# Designing a nanobody against the toxin RelE

The target is the addiction module toxin RelE from Alphaproteobacteria, possibly a single domain of it. The site spans helices, strands and nearby loop residues.

Target sequence: MQTVIETAHFLRRADASGMTEADRAALVTMIARHPDAGDVIAGTGGVRKVRFGAEGRGKSGSHRVITFFTGPDLPVFLITIYSKGEKANLSKAERNDLAKLTKILVETYRAKVRPLRAVE

Starting nanobody: EVQLLESGGGLVQPGGSLRLSCAASGFDSILYGISWVRQAPGKGPEWVSGIEGFGSDTYYADSVKGRFTISRDNSKNTLYLQMNSLRAEDTAVYYCAREHLFSSSGAFDYRGQGTLVTVSS

This is the structural model for those sequences.
Amino acid sequence: MQTVIETAHFLRRADASGMTEADRAALVTMIARHPDAGDVIAGTGGVRKVRFGAEGRGKSGSHRVITFFTGPDLPVFLITIYSKGEKANLSKAERNDLAKLTKILVETYRAKVRPLRAVE
Amino acid sequence: EVQLLESGGGLVQPGGSLRLSCAASGFDSILYGISWVRQAPGKGPEWVSGIEGFGSDTYYADSVKGRFTISRDNSKNTLYLQMNSLRAEDTAVYYCAREHLFSSSGAFDYRGQGTLVTVSS
């Protein structure tokens, strides 16, 4: 299983989208087991769109989860979520913002995980 | 260096309006969630309003819904809080605060010095 990190933005969006705690736990478990799930979004540096069905109400694929997975050395980041009816696709501006955000996430996480011993 | 600079506070009568500004520097504010938090004299901090980085959704505490509006001008890297129908209980120092990227609790990693809003007749 891969480590999954929920960003603050994702958590607020999940609450706003009506996800229960059980829905979030199921999503995290699914992504941890299948970190490469979903379709790569072009021009984002490896961001993926994952279809996820929240429990109840016949909602197969009711949500779209935006994830970032670079490989086994880094966790999978849950960046945001939106409902199927909210939007069909991310705008070009949103895709450009994602490309900027992914670079920041990698640099920020690597700085926390690998302290520089050679730096005085 | 990451900095947040609040401005626009002052003395206003009940029922009046003010617009607060939060000028961000050292980071791209479109990429982070940013909130207004207020602290009345002798009280603990109270979350007021927030705007998401990605997607730009907005959120409000129940105490300010319908009266306050948060917005962002990306060209100026600046956030605003429009405060209407002000009441004495809105008297506080208002801070803008940036959400930590990795916090599961929505904790803040930077805040400004604050701007004082006094609502008094």
């Amino acid at each position: 299983m891969q480590t999954v990190i929920e960003t603050a933005h994702f958590l607020r969006r999940a609450d706003a989208s009506g996800m229960t705690e059980a829905d979030r736990a199921a999503l995290v478990t699914m992504i941890a087991r299948h970190p490469d799930a979903g379709d790569v979004i072009a021009g984002t540096g490896g961001v993926r769109k994952v279809r996820f069905g929240a429990e109840g109400r016949g909602k197969s694929g009711s949500h779209r989860v935006i994830t970032f997975f670079t490989g086994p050395d880094l966790p999978v980041f849950l960046i945001t979520i939106y409902s199927k009816g909210e939007k069909a696709n991310l705008s070009k501006a949103e895709r450009n913002d994602l490309a900027k955000l992914t670079k920041i996430l990698v640099e920020t996480y690597r700085a926390k995980v690998r302290p520089l011993r050679a730096v005085e | 260096e990451v900095q947040l600079l609040e401005s626009g506070g002052g003395l206003v009568q009940p029922g009046g309006s003010l617009r607060l500004s939060c000028a961000a520097s050292g980071f791209d504010s479109i990429l982070y969630g940013i909130s207004w938090v207020r602290q009345a004299p002798g009280k603990g901090p109270e979350w007021v309003s927030g705007i998401e980085g990605f997607g730009s959704d907005t959120y409000y505490a129940d105490s300010v819904k319908g009266r306050f509006t948060i917005s962002r001008d990306n060209s100026k890297n600046t956030l605003y809080l429009q405060m209407n129908s002000l009441r004495a209980e809105d008297t506080a120092v208002y801070y803008c605060a940036r959400e930590h990227l990795f916090s599961s609790s929505g904790a803040f990693d930077y805040r400004g010095q604050g701007t004082l809003v006094t609502v008094s007749s």

All structures here, and every rise or fall in binding, come from computation and have not been checked by experiment. Residues are numbered sequentially along each chain, not by an antibody scheme, and edits are always to the binder.

## Design 1

What does S35T+L101H+S103T do? Computed binding stays about level. In CDR3, H101 forms backbone hydrogen bonds with target A8 and H9, where leucine only grazed the surface. Binder F54 loses its backbone hydrogen bond to H9, perhaps cancelling the gain, and the threonines make little or no contact. The starting nanobody remains the current lead.

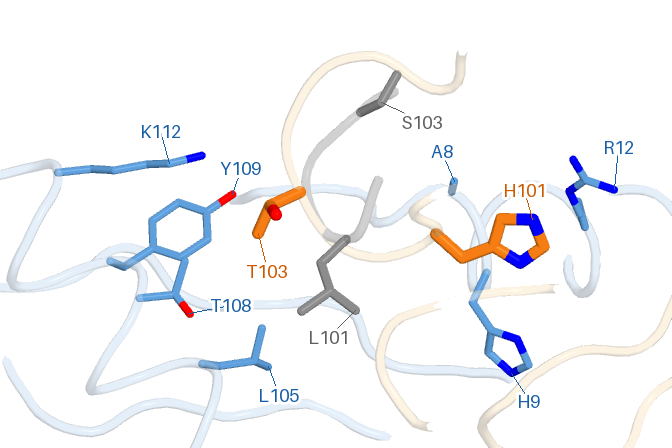
L101H+S103T near target A8, H9 and Y109, with old side chains gray, new ones orange and target residues blue. Each close-up shows one of several predicted models, with close polar atoms joined by dashes; a bond that most other predictions lack is treated as absent in the text.

## Design 2

How does F54W+G55R+L101E fare? The modelled interface deteriorates. F54 in CDR2 had rested against target H9, T80, E94, D97 and L98. The variant cannot be placed reliably, so contacts cannot tell us whether bulk or charge is responsible.

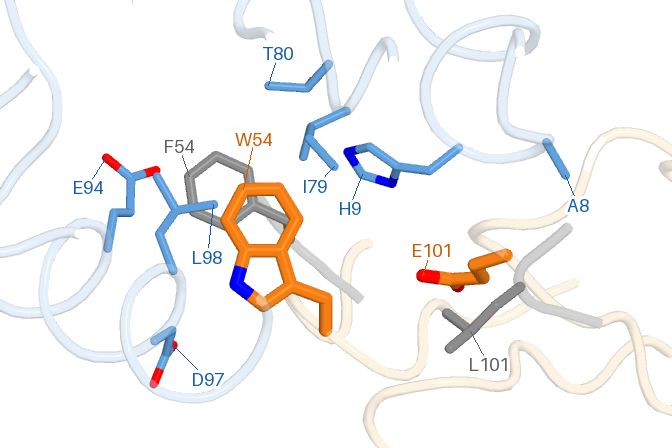
F54W+L101E with target A8, H9, T80 and D97.

## Design 3

What about G55F alone? Computed binding goes up. Glycine at this CDR2 position hardly reached the target, whereas phenylalanine lies against target T80, L90, E94 and L98 and adds a backbone hydrogen bond to D97. Covering those leucines with a hydrophobic ring probably outweighs the hydrogen bonds to H9 that binder E52 and F54 lose. This becomes the current lead.

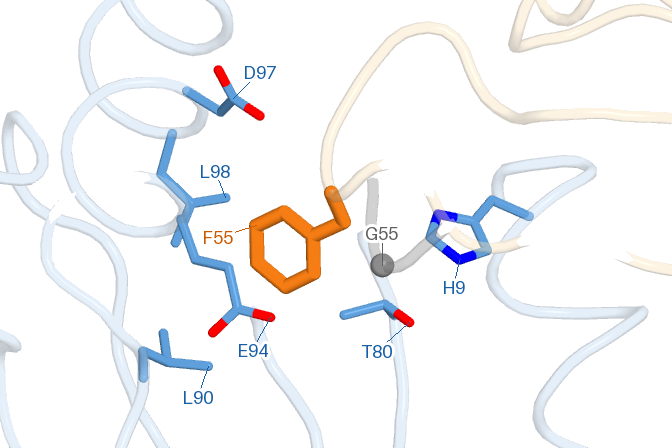
G55F among target T80, L90, E94, D97 and L98.

## Design 4

Where does E52D+G53M+F108Y take the design? Computed binding drops sharply. The shorter D52 in CDR2 hydrogen-bonds to target H9 but lacks glutamate's salt bridge to R12, and binder F55 loses its bond to target D97. Neither M53 nor Y108 makes lasting contact, and no edit can be singled out.

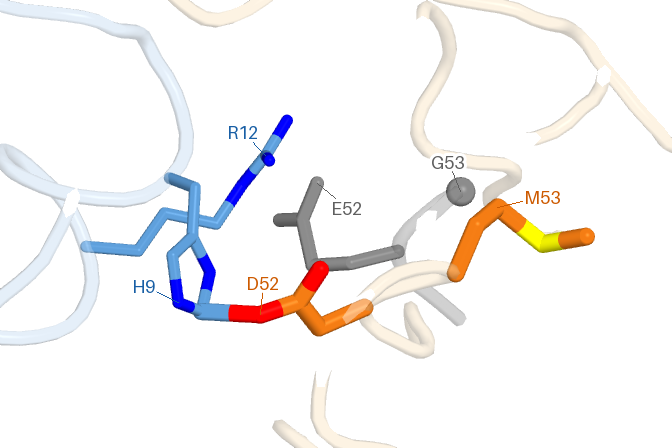
E52D+G53M beside target H9 and R12.

## Design 5

And if the combination is G33A+E52D+T58I? The modelled interface improves. Here D52 both hydrogen-bonds to target H9 and keeps the R12 salt bridge. A33 in CDR1 brushes R12, while I58 has no stable contact. The value of aspartate may therefore depend on its neighbours. All three edits pass into the current lead.

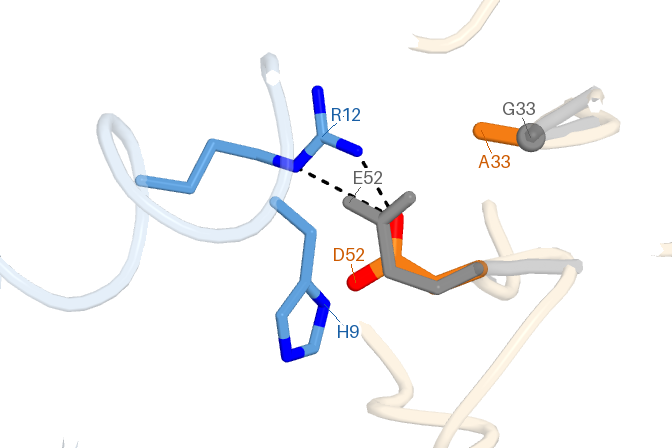
E52D+G33A beside target H9 and R12.

## Design 6

What follows from G53M+H100Q+S104A? The modelled interface deteriorates badly. The edited residues touch the target faintly at most, before or after, so the effect may be indirect: binder F54 leaves target H9, and binder F55 loses its hydrogen bond to target D97.

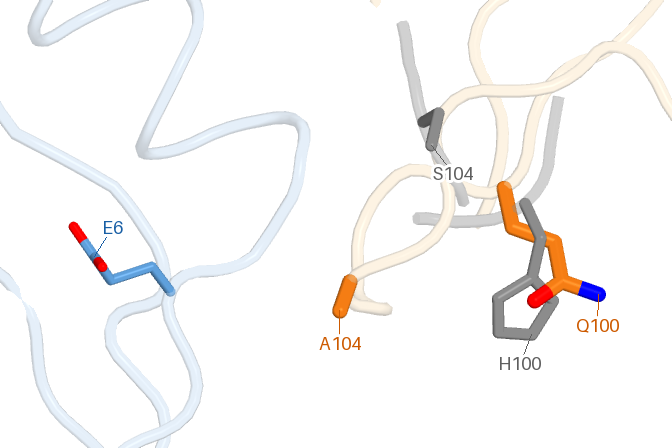
H100Q+S104A with target E6.

## Design 7

How does G53M+F54L+H100Q compare with the current lead? Computed binding goes down. Leucine keeps the ring's contacts with target H9 and L101 but not I79 and D97, suggesting that it fills the space less well. Binder M53 and Q100 only skim the target.

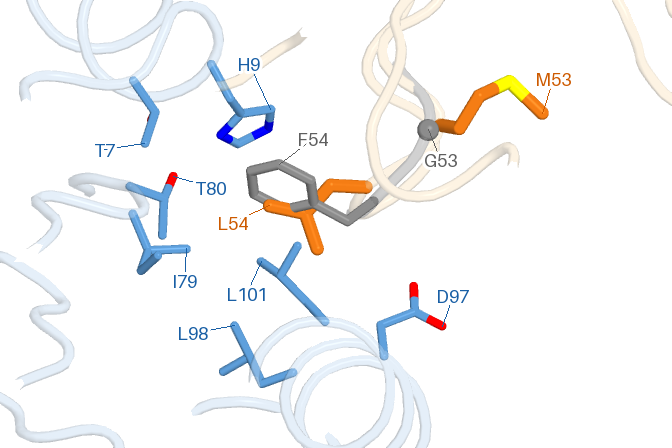
F54L+G53M near target H9, I79, D97 and L101.

## Design 8

What happens with F55Q+Y59L+F102S? Computed binding falls steeply. Q55 hydrogen-bonds to target H9, R13, T80 and E94 but gives up L90 and L98. In CDR3, S102 holds target Y109 yet loses I5, T7, F77 and L105. Binder L59 still meets target R12. The new polar bonds apparently cannot replace the lost hydrophobic packing.

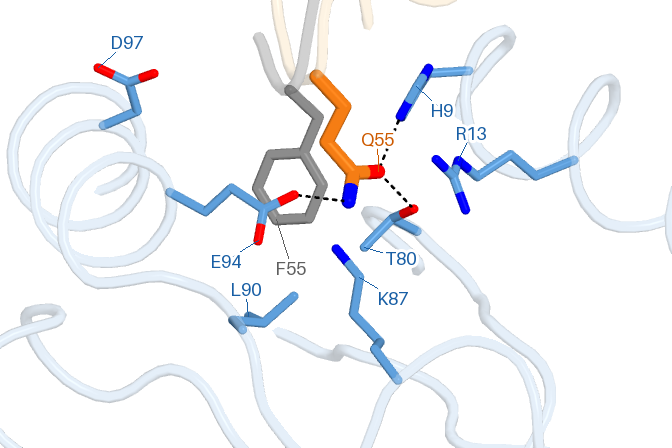
F55Q among target H9, R13, T80, L90 and E94.

## Design 9

What does F102N do by itself? The modelled interface deteriorates greatly. Phenylalanine spanned target I5, T7, F77, L105 and Y109, and asparagine retains only F77. A polar amide seems a poor match for this largely hydrophobic patch.

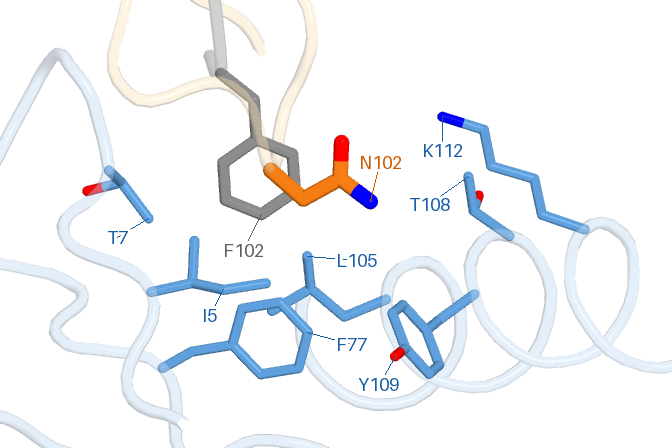
F102N facing target I5, T7, F77, L105 and Y109.

## Design 10

How about F54I+D57N+Y59F, all in CDR2? Computed binding goes far down. Neutral N57 hydrogen-bonds to target H9 but loses aspartate's salt bridge with R13, and I54 no longer reaches target I79. F59 keeps tyrosine's contact with target R12. Either the lost charge or the lost ring at 54 could matter.

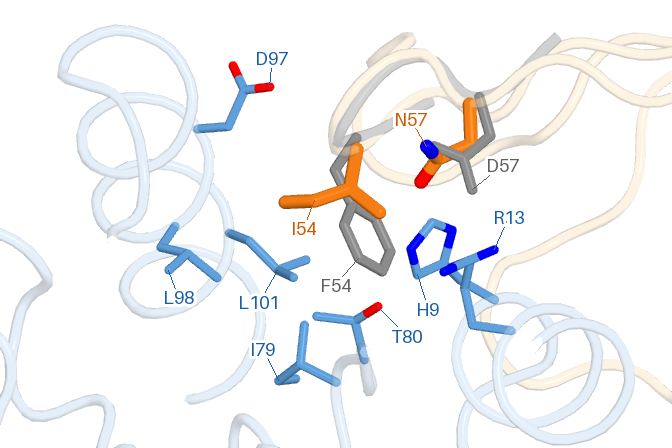
F54I+D57N near target H9, R13, I79 and D97.

## Design 11

What comes of D52E+F55G+G106Y? There is a large fall in computed binding. Glycine surrenders all of F55's contacts, including target L90 and L98, and E52 lacks the hydrogen bond to target H9. Y106 in CDR3 gains contact with target R12. Given design 3, the missing ring is a likely contributor.

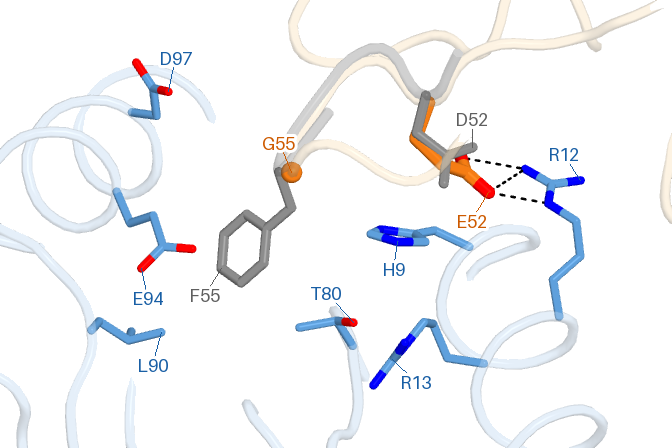
F55G+D52E with target H9, R12, T80 and L90.

## Design 12

What is the effect of I30Y+F55N+F102R? The modelled interface deteriorates severely. All three original residues lay against target leucines, with I30 in CDR1 meeting target L101. More polar replacements may suit those surfaces poorly, but no dependable binding geometry emerges to confirm this.

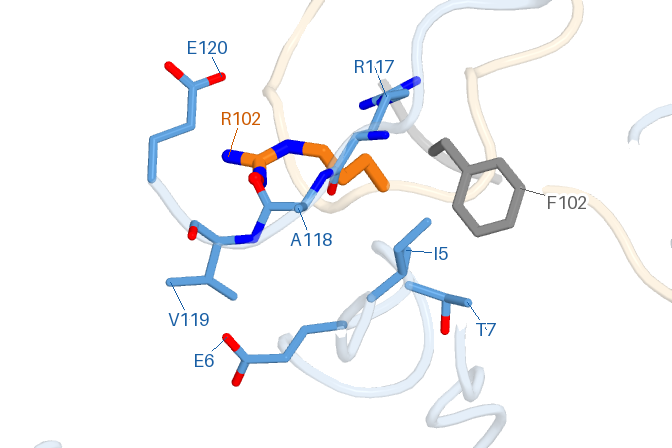
F102R with target I5, E6, T7 and R117 to E120.

## Design 13

What does G53M+F102G bring? Computed binding rises. G102 barely reaches the patch that phenylalanine covered, but the nanobody repositions, and M53 in CDR2 now settles against target H9 and L101. In CDR1, D28 gains a salt bridge to target K100, and L31 takes over from I30 against target D97 and K100.

Removing the ring may permit the shift that lets methionine engage, though neither edit is tested alone. Both enter the current lead.

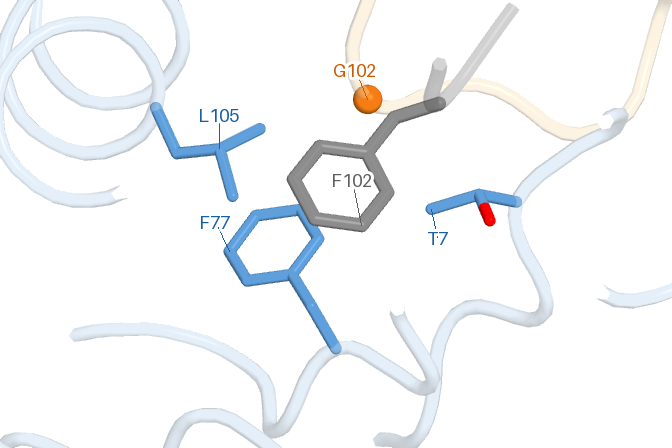
F102G near target T7, F77 and L105, with the old binder laid onto the new pose.

## Design 14

How does the design respond to F54P+H100S? Computed binding declines. Proline keeps contact with target T80 and L98 but loses D97. In CDR3, serine drops the hydrogen bond that H100 now makes to target K112, plausibly because it is too short.

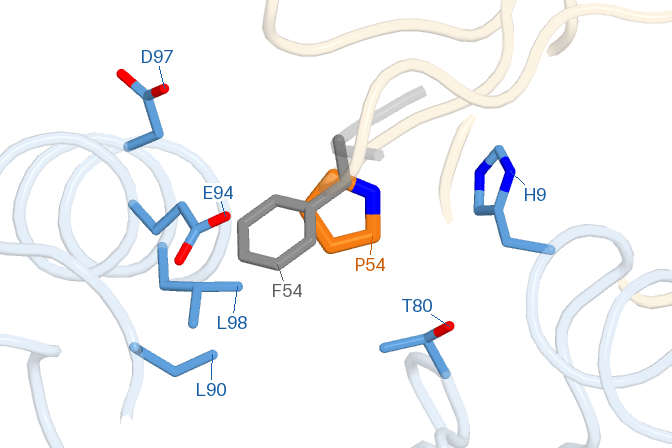
F54P near target T80, D97 and L98.

## Design 15

What if the edits are L31K+F54N? The modelled interface deteriorates markedly. L31 had lain against target D97 and K100, and F54 against target T80, D97 and L98. Losing nonpolar surface is a possible cause, but the variant's placement is too uncertain to say.

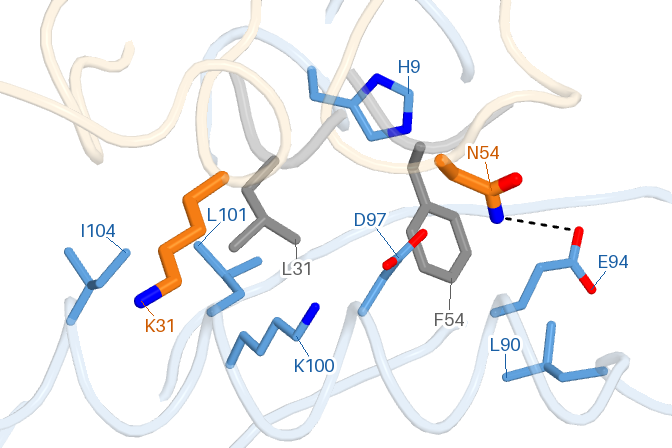
L31K+F54N with target H9, D97, K100 and L101.

## Design 16

How does F55L+H100D+S103G turn out? Computed binding goes down a long way. F55 had covered target R13, T80, Y82, K87 and L90, whereas leucine finds no stable contact, hinting that hydrophobicity alone is insufficient. CDR3 also loses its hydrogen bonds to target K112, A8 and E6, so the cause may be shared.

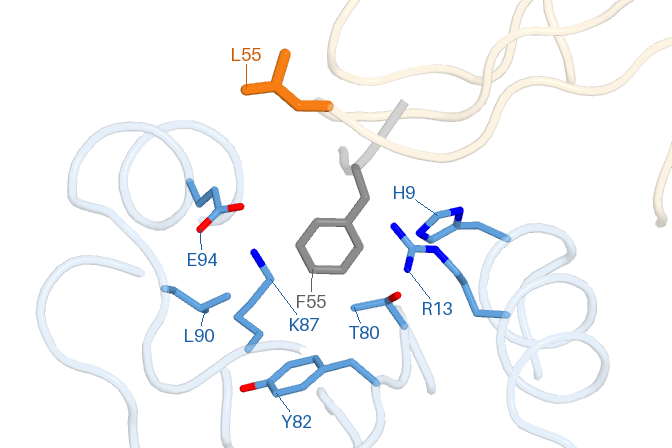
F55L among target R13, T80, Y82, K87 and L90.

## Design 17

What does the single edit G102V do? The modelled interface deteriorates sharply. Valine gains packing against target F77 and Y109, but the nanobody moves again: M53 leaves target H9, and binder L31 leaves target D97 and K100. A side chain here seems to disturb the arrangement that glycine allows.

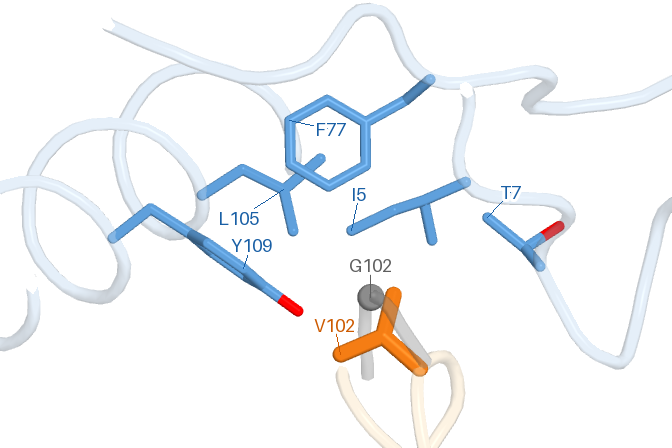
G102V facing target I5, T7, F77, L105 and Y109.

## The resulting nanobody

Design 13 is the best overall, carrying G33A+E52D+G53M+G55F+T58I+F102G. Its computed binding is far above that of the start, and its interface is predicted with confidence.

Final sequence: EVQLLESGGGLVQPGGSLRLSCAASGFDSILYAISWVRQAPGKGPEWVSGIDMFFSDIYYADSVKGRFTISRDNSKNTLYLQMNSLRAEDTAVYYCAREHLGSSSGAFDYRGQGTLVTVSS

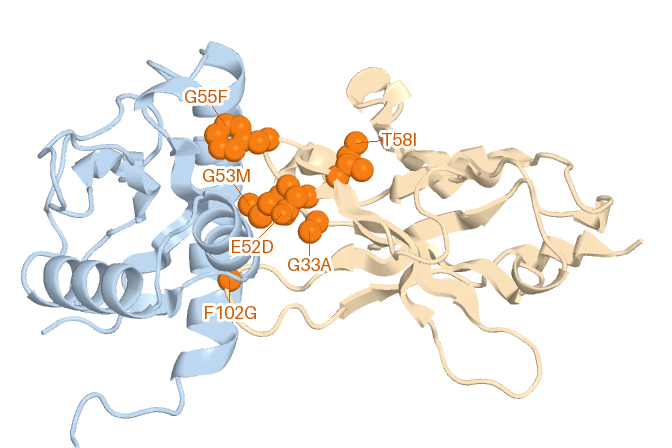
The final complex, with the target pale blue, the binder pale orange and side chains that differ from the start as orange spheres.

## What this target wants

The predictions favor a hydrophobic CDR2 flanked by acids. Phenylalanine at binder 55, near target T80 and L90, has the clearest support, with F54 and M53 covering target L98 and L101. Binder D52 and E99 pair with target R12, D57 with target R13, and D28 with target K100. Binder L31 adds packing, while CDR3 lays its own L101 against target L101, I104 and L105 and hydrogen-bonds to target E6, A8 and K112.

Binder position 102 depends on context: phenylalanine is favored over asparagine in the earlier pose, and glycine over valine once M53 is engaged. The predictions argue against replacing the rings at 54 and 55, neutralizing D57 or changing H100, although those warnings come mostly from combined edits. They also discourage trading hydrophobic packing for extra hydrogen bonds.